# Designing a minibinder against MJ0810

The target is protein MJ0810 from Methanocaldococcus jannaschii.

Target sequence: MRLLTLEEGTFAVRYARAVIENYLAGKKIVIESYPEVFNEKRGCFCTLHTYPDKELRGCIGIPEPIMPLIEALEEAAISAATKDPRFPPVTLEEMDSIVVEVSILTPPELIKVNHPKEYLEKIKIGRDGLIIEYGFYRGLLLPQVPVEYGWDVEEYLAHLCLKAGLPPDMWLAEGVKIYRFEAQIFEEVEPRGEVIEKKLL

Starting binder sequence: MLYQKEVRTKEELRRELRKALRESPVVLFEYYDDEEGELRKIYALKDKKGRWRFEGELIDGEGIRLEFADDKRYTAEEVVDIAERFFFDR

Predicted complex (target, then binder):
């Protein structure tokens, strides 16, 4: 599993901010080089909070690895700033009072089990995001979700199934595939300030 | 118990989602945009204080193209308003 360094995470945050600010100014950013990991297909989220109040201002992601990370991050950043249905579009002036956070997801990996009850031992709350796949049914939950609700693994799996439109016990059935991934979170401490890596637990 | 519904119009969404939020603590609503080939869905959970957390996804042939999520809580009417914008007001 390839994790980003703090230097790479700092690049991601700086890039997300630059993308947003240029977009809001009516400009197209041109980037000539970036760390090699950004050519990998990865999911990501961009989250904006007001500063110093730290209120959610937008949060959009492309959670599945369907495009190169550099492209996914650009799209997520612009969308978090301008296409979150919960908020009006950010203005360029507002960016002076916004902190940028980027979550970079690891590639999903299949959780191999001989018996479904092994999921209860292999899945870790606060580490694992999950994807369930069964035929055409698909659901995804981010690793912070069960922490925020106080769920154990069984409750996490039940809600993963429900979000996919499946019965809550479908994770026990044959033919189900469950994948895990992790998220690295990098954020500005203050607008345009130091970038740190945030721990979920 | 999950309340699950596919809707086709703003009016249907508002009516059915209001009903769902009154009747169930776990709600999944979907809208399929035939023209764009995209599925939009929301997944809402009621907490013990009667407030709502929810997530929204846009899904196409390549997978989940866009998701919004957070730890913020909403009233039922706020969920209805945001879902309408997410499904119908791009």
């Amino acid at each position: 599993m390839r994790l980003l360094t703090l230097e790479e995470g700092t690049f991601a945050v700086r890039y997300a901010r630059a993308v947003i600010e240029n977009y809001l100014a009516g400009k197209k950013i041109v980037i000539e080089s970036y760390p090699e990991v950004f050519n990998e297909k990865r999911g990501c989220f961009c989250t904006l909070h007001t500063y110093p109040d730290k209120e959610l201002r937008g949060c959009i992601g492309i959670p599945e690895p369907i495009m190169p990370l550099i492209e996914a991050l650009e799209e997520a950043a612009i969308s978090a700033a301008t296409k979150d249905p919960r908020f009006p579009p950010v203005t360029l002036e507002e960016m002076d009072s916004i902190v940028v956070e980027v979550s970079i997801l690891t590639p999903p990996e299949l959780i191999k089990v001989n018996h479904p009850k092994e999921y209860l031992e292999k899945i870790k709350i606060g580490r694992d995001g999950l994807i369930i796949e069964y035929g055409f049914y698909r659901g995804l939950l981010l690793p912070q979700v069960p922490v925020e609700y106080g769920w154990d693994v069984e409750e996490y799996l039940a809600h993963l199934c429900l979000k996919a439109g499946l019965p809550p016990d479908m994770w026990l059935a044959e033919g189900v595939k469950i994948y895990r991934f992790e998220a690295q979170i990098f954020e500005e401490v203050e607008p345009r300030g130091e970038v740190i890596e945030k721990k979920l637990l | 118990m999950l309340y699950q519904k596919e809707v086709r119009t703003k009016e249907e969404l508002r009516r059915e989602l209001r009903k769902a939020l009154r009747e169930s603590p776990v709600v999944l609503f979907e809208y399929y945009d035939d023209e764009e080939g995209e599925l939009r869905k929301i997944y809402a959970l009621k907490d013990k204080k009667g407030r709502w957390r929810f997530e929204g996804e846009l899904i196409d042939g390549e997978g989940i193209r866009l998701e919004f999520a957070d730890d913020k809580r909403y009233t039922a009417e706020e969920v209805v308003d945001i879902a309408e914008r997410f499904f119908f007001d791009r």

All structures here, and all judgments of whether a replacement strengthens, weakens or maintains binding, are computed rather than measured.

## Binder strands facing target Lys163 and Pro85

Round 1 makes Tyr43→Phe + Phe68→Tyr in the starting binder, giving a poorer predicted binder. Without its hydroxyl, binder residue 43 loses a hydrogen bond to target His159, and it leaves target Leu162 while staying against Lys163. Binder Tyr68 still meets target Ile60 and Pro85, but no longer Arg86. Either replacement could be responsible, and the start remains the working design.

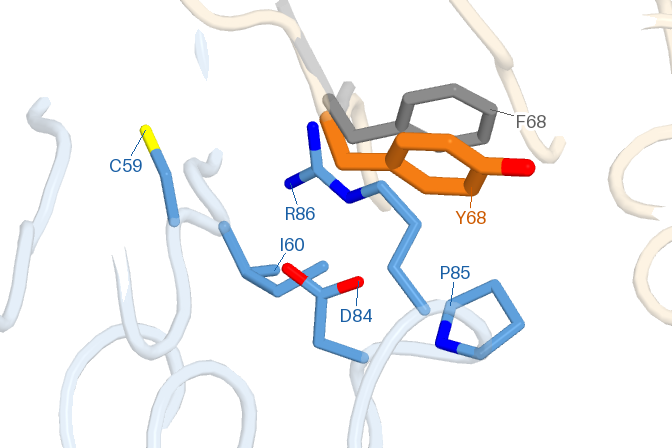
Phe68→Tyr beside target Ile60, Pro85 and Arg86, with the old side chain gray, the new one orange and target residues blue. Throughout, dashed lines are the polar contacts of just the one model drawn; the text counts only contacts that most of the models share.

Round 2, Tyr43→Asp + Arg53→Leu, is far less likely to bind, by the model, and is dropped. No reliable arrangement of the complex emerges, so the new contacts are unknown. Chemistry suggests that aspartate cannot cover target Leu162 and Lys163 as the ring did, and leucine cannot replace the arginine's salt bridge to target Glu148.

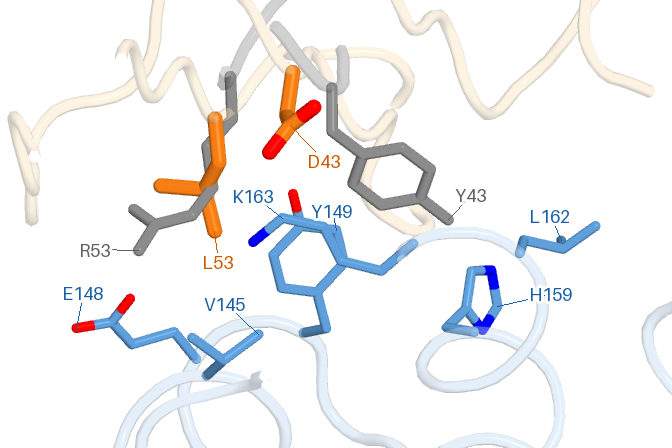
Tyr43→Asp + Arg53→Leu, shown with target Glu148, Tyr149, His159 and Lys163.

In round 3, Phe54→Trp + Phe68→Tyr is expected to enhance affinity and becomes the working design. Binder Phe54 had no steady target contact, whereas the larger tryptophan reaches target Arg86, which residue 68 again lets go. An indole is a good partner for arginine's flat, charged end, so it may compensate for that loss. Binder Asp71 also gains a hydrogen bond to target His49.

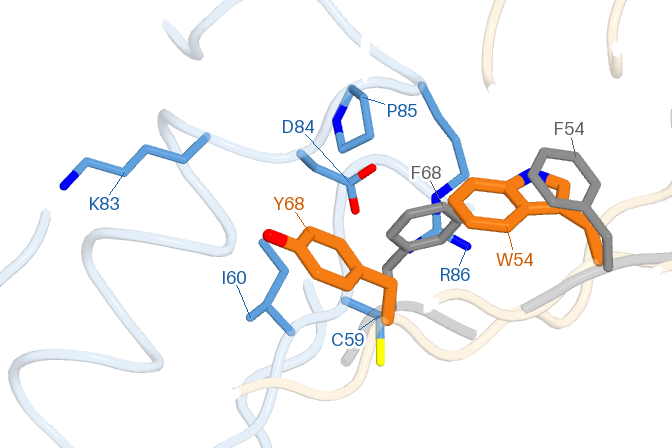
Phe54→Trp + Phe68→Tyr near target Ile60, Pro85 and Arg86.

Round 4 applies Tyr43→Phe alone and yields a better predicted binder, which is carried forward. The ring gives up hydrogen bonding to target His159 but stays against target Lys163, while binder Leu45 and Asp47 make new contacts with target Tyr149. Perhaps the strand settles better without the hydroxyl. This design differs from that of round 1 only by binder Trp54, showing how much a replacement's value can depend on its surroundings.

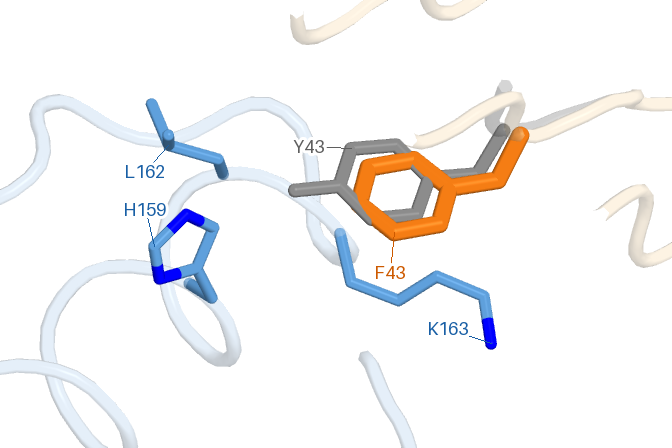
Tyr43→Phe beside target His159, Leu162 and Lys163.

## The patches around target Glu75, Glu148 and Leu162

Round 5, Gln4→Lys + Leu66→Tyr, leaves predicted affinity about the same and is not kept. Binder Leu66 rested on target Ile60; tyrosine extends to target Ile62 and hydrogen-bonds to target Glu75. Binder residue 4 only grazes the target in either form, and binder Leu2 loses target Leu162. Added contacts need not mean a net gain.

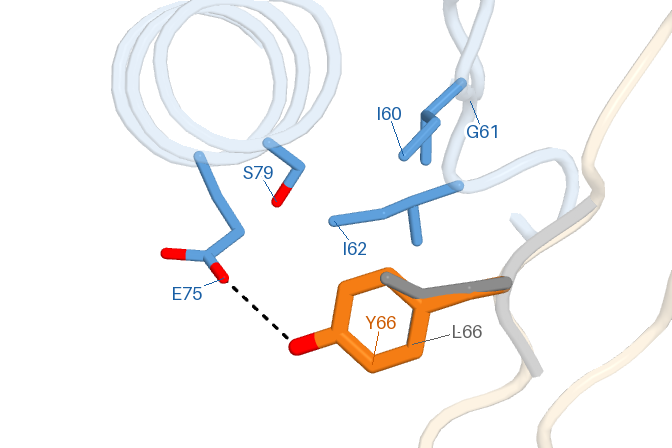
Leu66→Tyr with target Ile60, Ile62 and Glu75.

With Arg53→Tyr + Asp71→Tyr, round 6 produces a much poorer predicted binder, and the working design stands. Binder Tyr53 still lies against target Tyr149 but cannot form the salt bridge to target Glu148. Binder Tyr71 trades the hydrogen bond to target His49 for one to target Gln144. Losing the charge pair is a plausible cause, though the replacements are not separated.

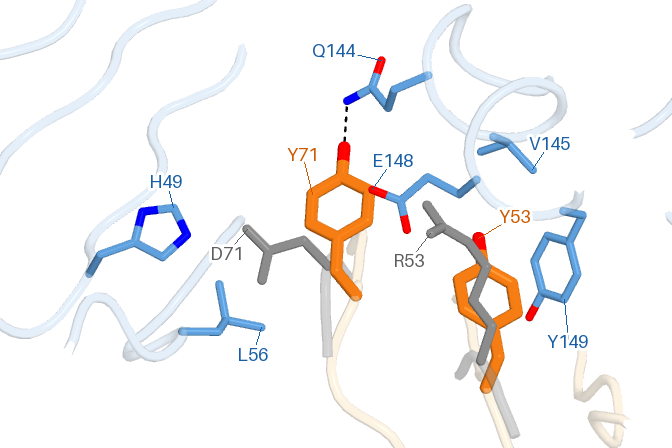
Arg53→Tyr + Asp71→Tyr among target His49, Gln144, Glu148 and Tyr149.

Round 7 introduces Leu2→Lys + Phe86→Tyr, with no clear change in modelled binding. Binder Lys2 keeps the contact with target Leu162, presumably through its hydrocarbon stem, and adds a hydrogen bond to the backbone of target Leu166. Either ring at binder position 86 sits against target Pro85. The swaps appear tolerated, but neither is retained.

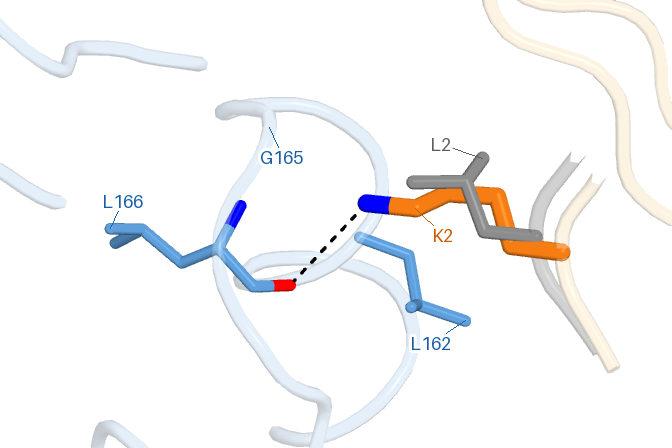
Leu2→Lys near target Leu162, Gly165 and Leu166.

In round 8, Leu28→Trp + Asp71→Val is expected to reduce affinity greatly and is set aside. Valine loses the hydrogen bond to target His49 and puts a nonpolar group against charged target Glu148. Binder residue 28 has only marginal target contact before and after. Tryptophan might crowd the binder's own fold, but the interface contacts do not explain so large a drop.

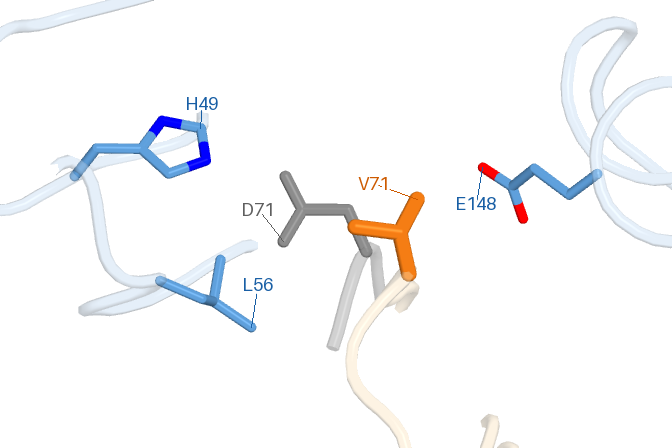
Asp71→Val with target His49, Leu56 and Glu148.

Round 9 tries Phe43→Glu + Arg53→Phe, which the model finds far less likely to bind. Binder Glu43 scarcely reaches target Lys163 despite their opposite charges, suggesting that this spot suits a ring lying along the lysine's stem. Binder Phe53 keeps target Tyr149 but forfeits the salt bridge to target Glu148. Both replacements are discarded.

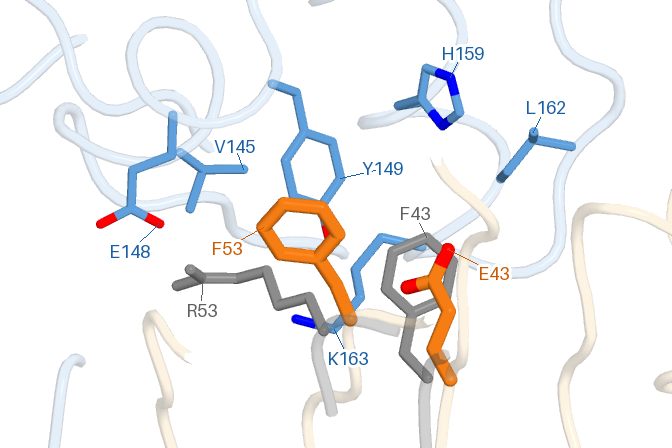
Phe43→Glu + Arg53→Phe beside target Glu148, Tyr149, Leu162 and Lys163.

## The binder strand and loops along target Ile60 to Ile66

Round 10, Leu66→Tyr + Asp70→Gly, gives a better predicted binder and a new working design. Tyrosine again adds target Ile62 and a hydrogen bond to target Glu75, its ring and hydroxyl matching a nonpolar patch with an acidic rim. Glycine gives up a salt bridge to target Arg86. Since binder Tyr66 brought no net gain in round 5, a more flexible loop may contribute, though glycine is not tested alone.

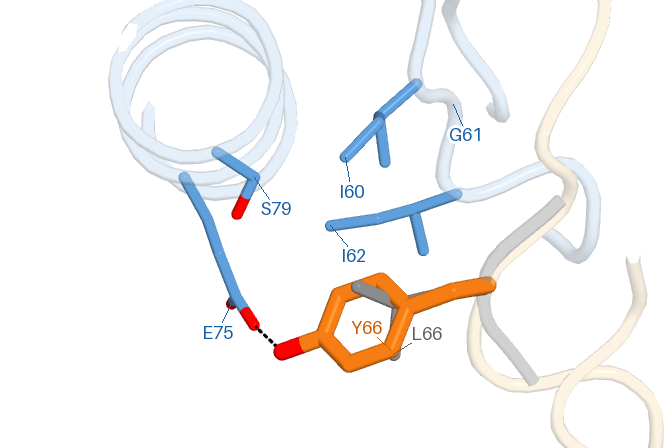
Leu66→Tyr alongside target Ile60, Gly61, Ile62 and Glu75.

After Lys46→Val + Ile64→His in round 11, predicted binding is essentially unchanged, so the working design stays. Binder Ile64 touched target Pro63, Glu64, Arg138 and Leu140; histidine instead meets target Ile66. Neighboring binder Arg65 gains a salt bridge to target Glu64, possibly offsetting the loss. Binder residue 46 only brushes target Tyr149 either way.

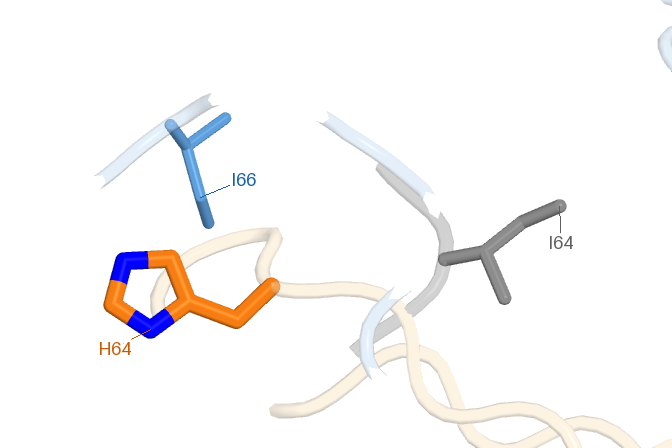
Ile64→His near target Ile66, with the old binder laid onto the new pose.

Round 12, Ile64→Val + Tyr74→Phe, is about as likely to bind as the working design, by the model, and is not adopted. The shorter valine keeps target Pro63 and a backbone hydrogen bond to target Glu64, but no longer reaches target Arg138 or Leu140. Binder Phe74 rests against target Arg86, which the tyrosine only skimmed. A small loss and a small gain may cancel.

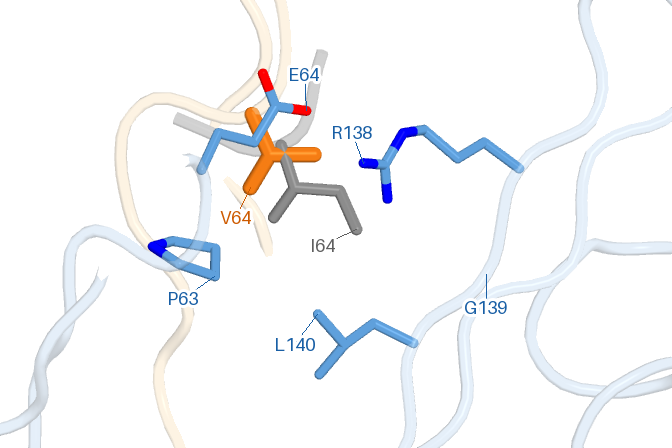
Ile64→Val with target Pro63, Glu64, Arg138 and Leu140.

In round 13, Ile64→Arg + Tyr68→Phe is expected to preserve affinity, and the working design remains. Arginine leaves the isoleucine's site for target Ile66 and Met67 and forms a salt bridge to target Glu75. Binder Phe68 keeps target Ile60 and Pro85 and adds Asp84. The loop at binder position 64 seems able to find different partners for different side chains.

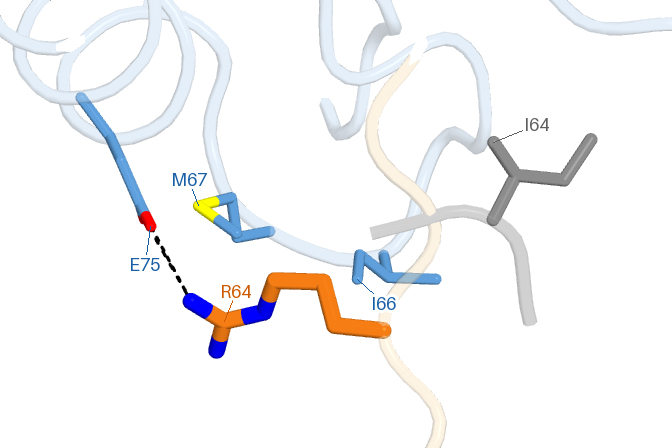
Ile64→Arg by target Ile66, Met67 and Glu75, with the old binder superimposed on the new pose.

Round 14 brings Glu67→Ser + Asp71→Met, a comparable predicted binder that is not carried forward. Serine loses the salt bridge to target Lys163 and contact with target Leu140, yet retains target Phe45 and Pro63 and the main-chain hydrogen bond to target Gly61. That backbone pairing may matter more than the charge. Methionine loses the bond to target His49, so this loss alone is unlikely to explain rounds 6 and 8.

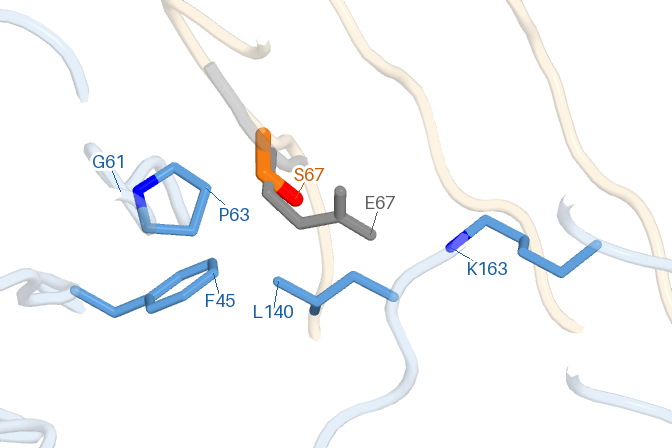
Glu67→Ser among target Phe45, Gly61, Pro63 and Lys163.

## The target loop at Pro85 and Arg86

Round 15, Gln4→Lys + Tyr74→Phe, is expected to enhance affinity slightly and becomes the working design. Binder Lys4 hydrogen-bonds to the backbone of target Gly165, which glutamine hardly reached. Binder Phe74 again settles against target Arg86, and binder Trp54 adds contact with target Pro85 and a backbone hydrogen bond to Arg86. Each replacement appeared earlier in a neutral pair, so neither earns sole credit.

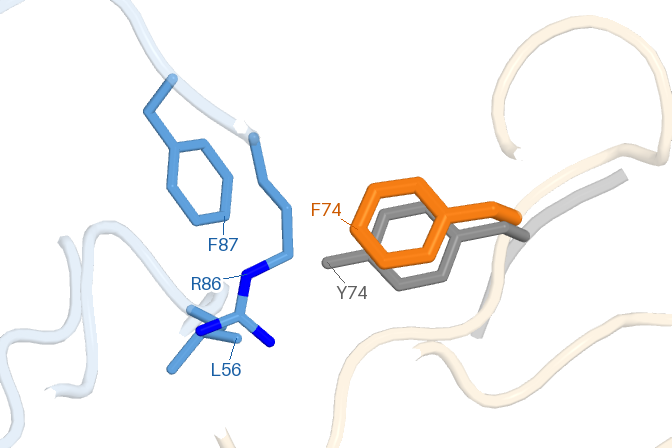
Tyr74→Phe beside target Leu56, Arg86 and Phe87.

Round 16 makes Tyr68→Phe + Ile82→Trp, a far poorer predicted binder that is rejected. Binder Phe68 makes the contacts seen in round 13, and binder Trp82 meets target Pro85 and Arg86 as isoleucine did. Elsewhere, binder Trp54 loses target Pro85, and binder Val26 and Leu45 lose target Leu162 and His159, respectively. Because Phe68 was tolerated before, crowding by the bulky Trp82 is the likelier explanation, though unproven.

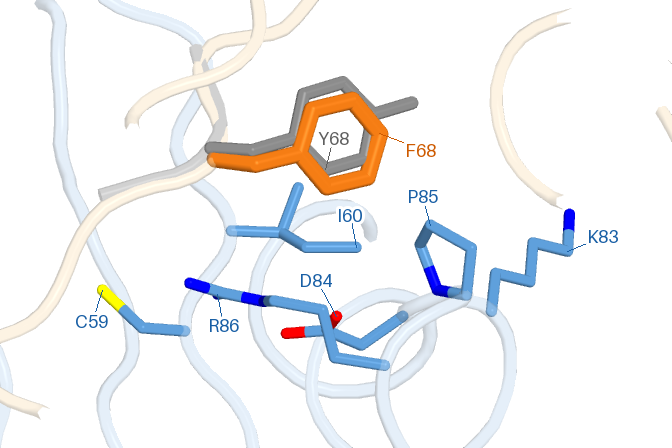
Tyr68→Phe with target Ile60, Asp84, Pro85 and Arg86.

## The whole interface

The best design is that of round 15, a far better predicted binder than the start. It carries Gln4→Lys + Tyr43→Phe + Phe54→Trp + Leu66→Tyr + Phe68→Tyr + Asp70→Gly + Tyr74→Phe.

Final binder sequence: MLYKKEVRTKEELRRELRKALRESPVVLFEYYDDEEGELRKIFALKDKKGRWRWEGELIDGEGIRYEYAGDKRFTAEEVVDIAERFFFDR

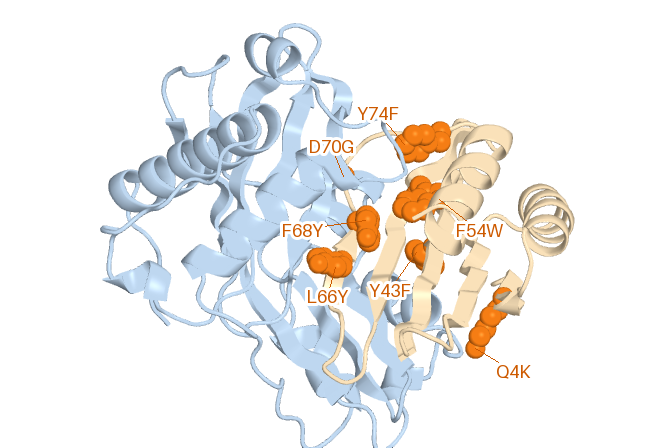
The final complex, with the target pale blue, the binder pale orange and side chains that differ from the start as orange spheres.

The predictions favor a binder strand that pairs with the backbone of target Cys59 and Gly61, with tyrosine at binder position 66 reaching target Ile62 and Glu75, and an aromatic ring at 68 spanning target Ile60 and Pro85. Around target Pro85 and Arg86, they favor binder Trp54 and Ile82, with weaker evidence for Phe74 and Gly70. On the other side, they favor binder Phe43 against target Lys163, acidic binder residues 55 and 57 pairing with that lysine, and binder Arg53 bridging to target Glu148.

Binder positions 2, 64, 67 and 86 appear more forgiving. The changes to avoid, each seen only in paired replacements, are an acid at binder position 43, loss of the positive charge at 53, tryptophan at 28 or 82, and possibly tyrosine or valine at 71.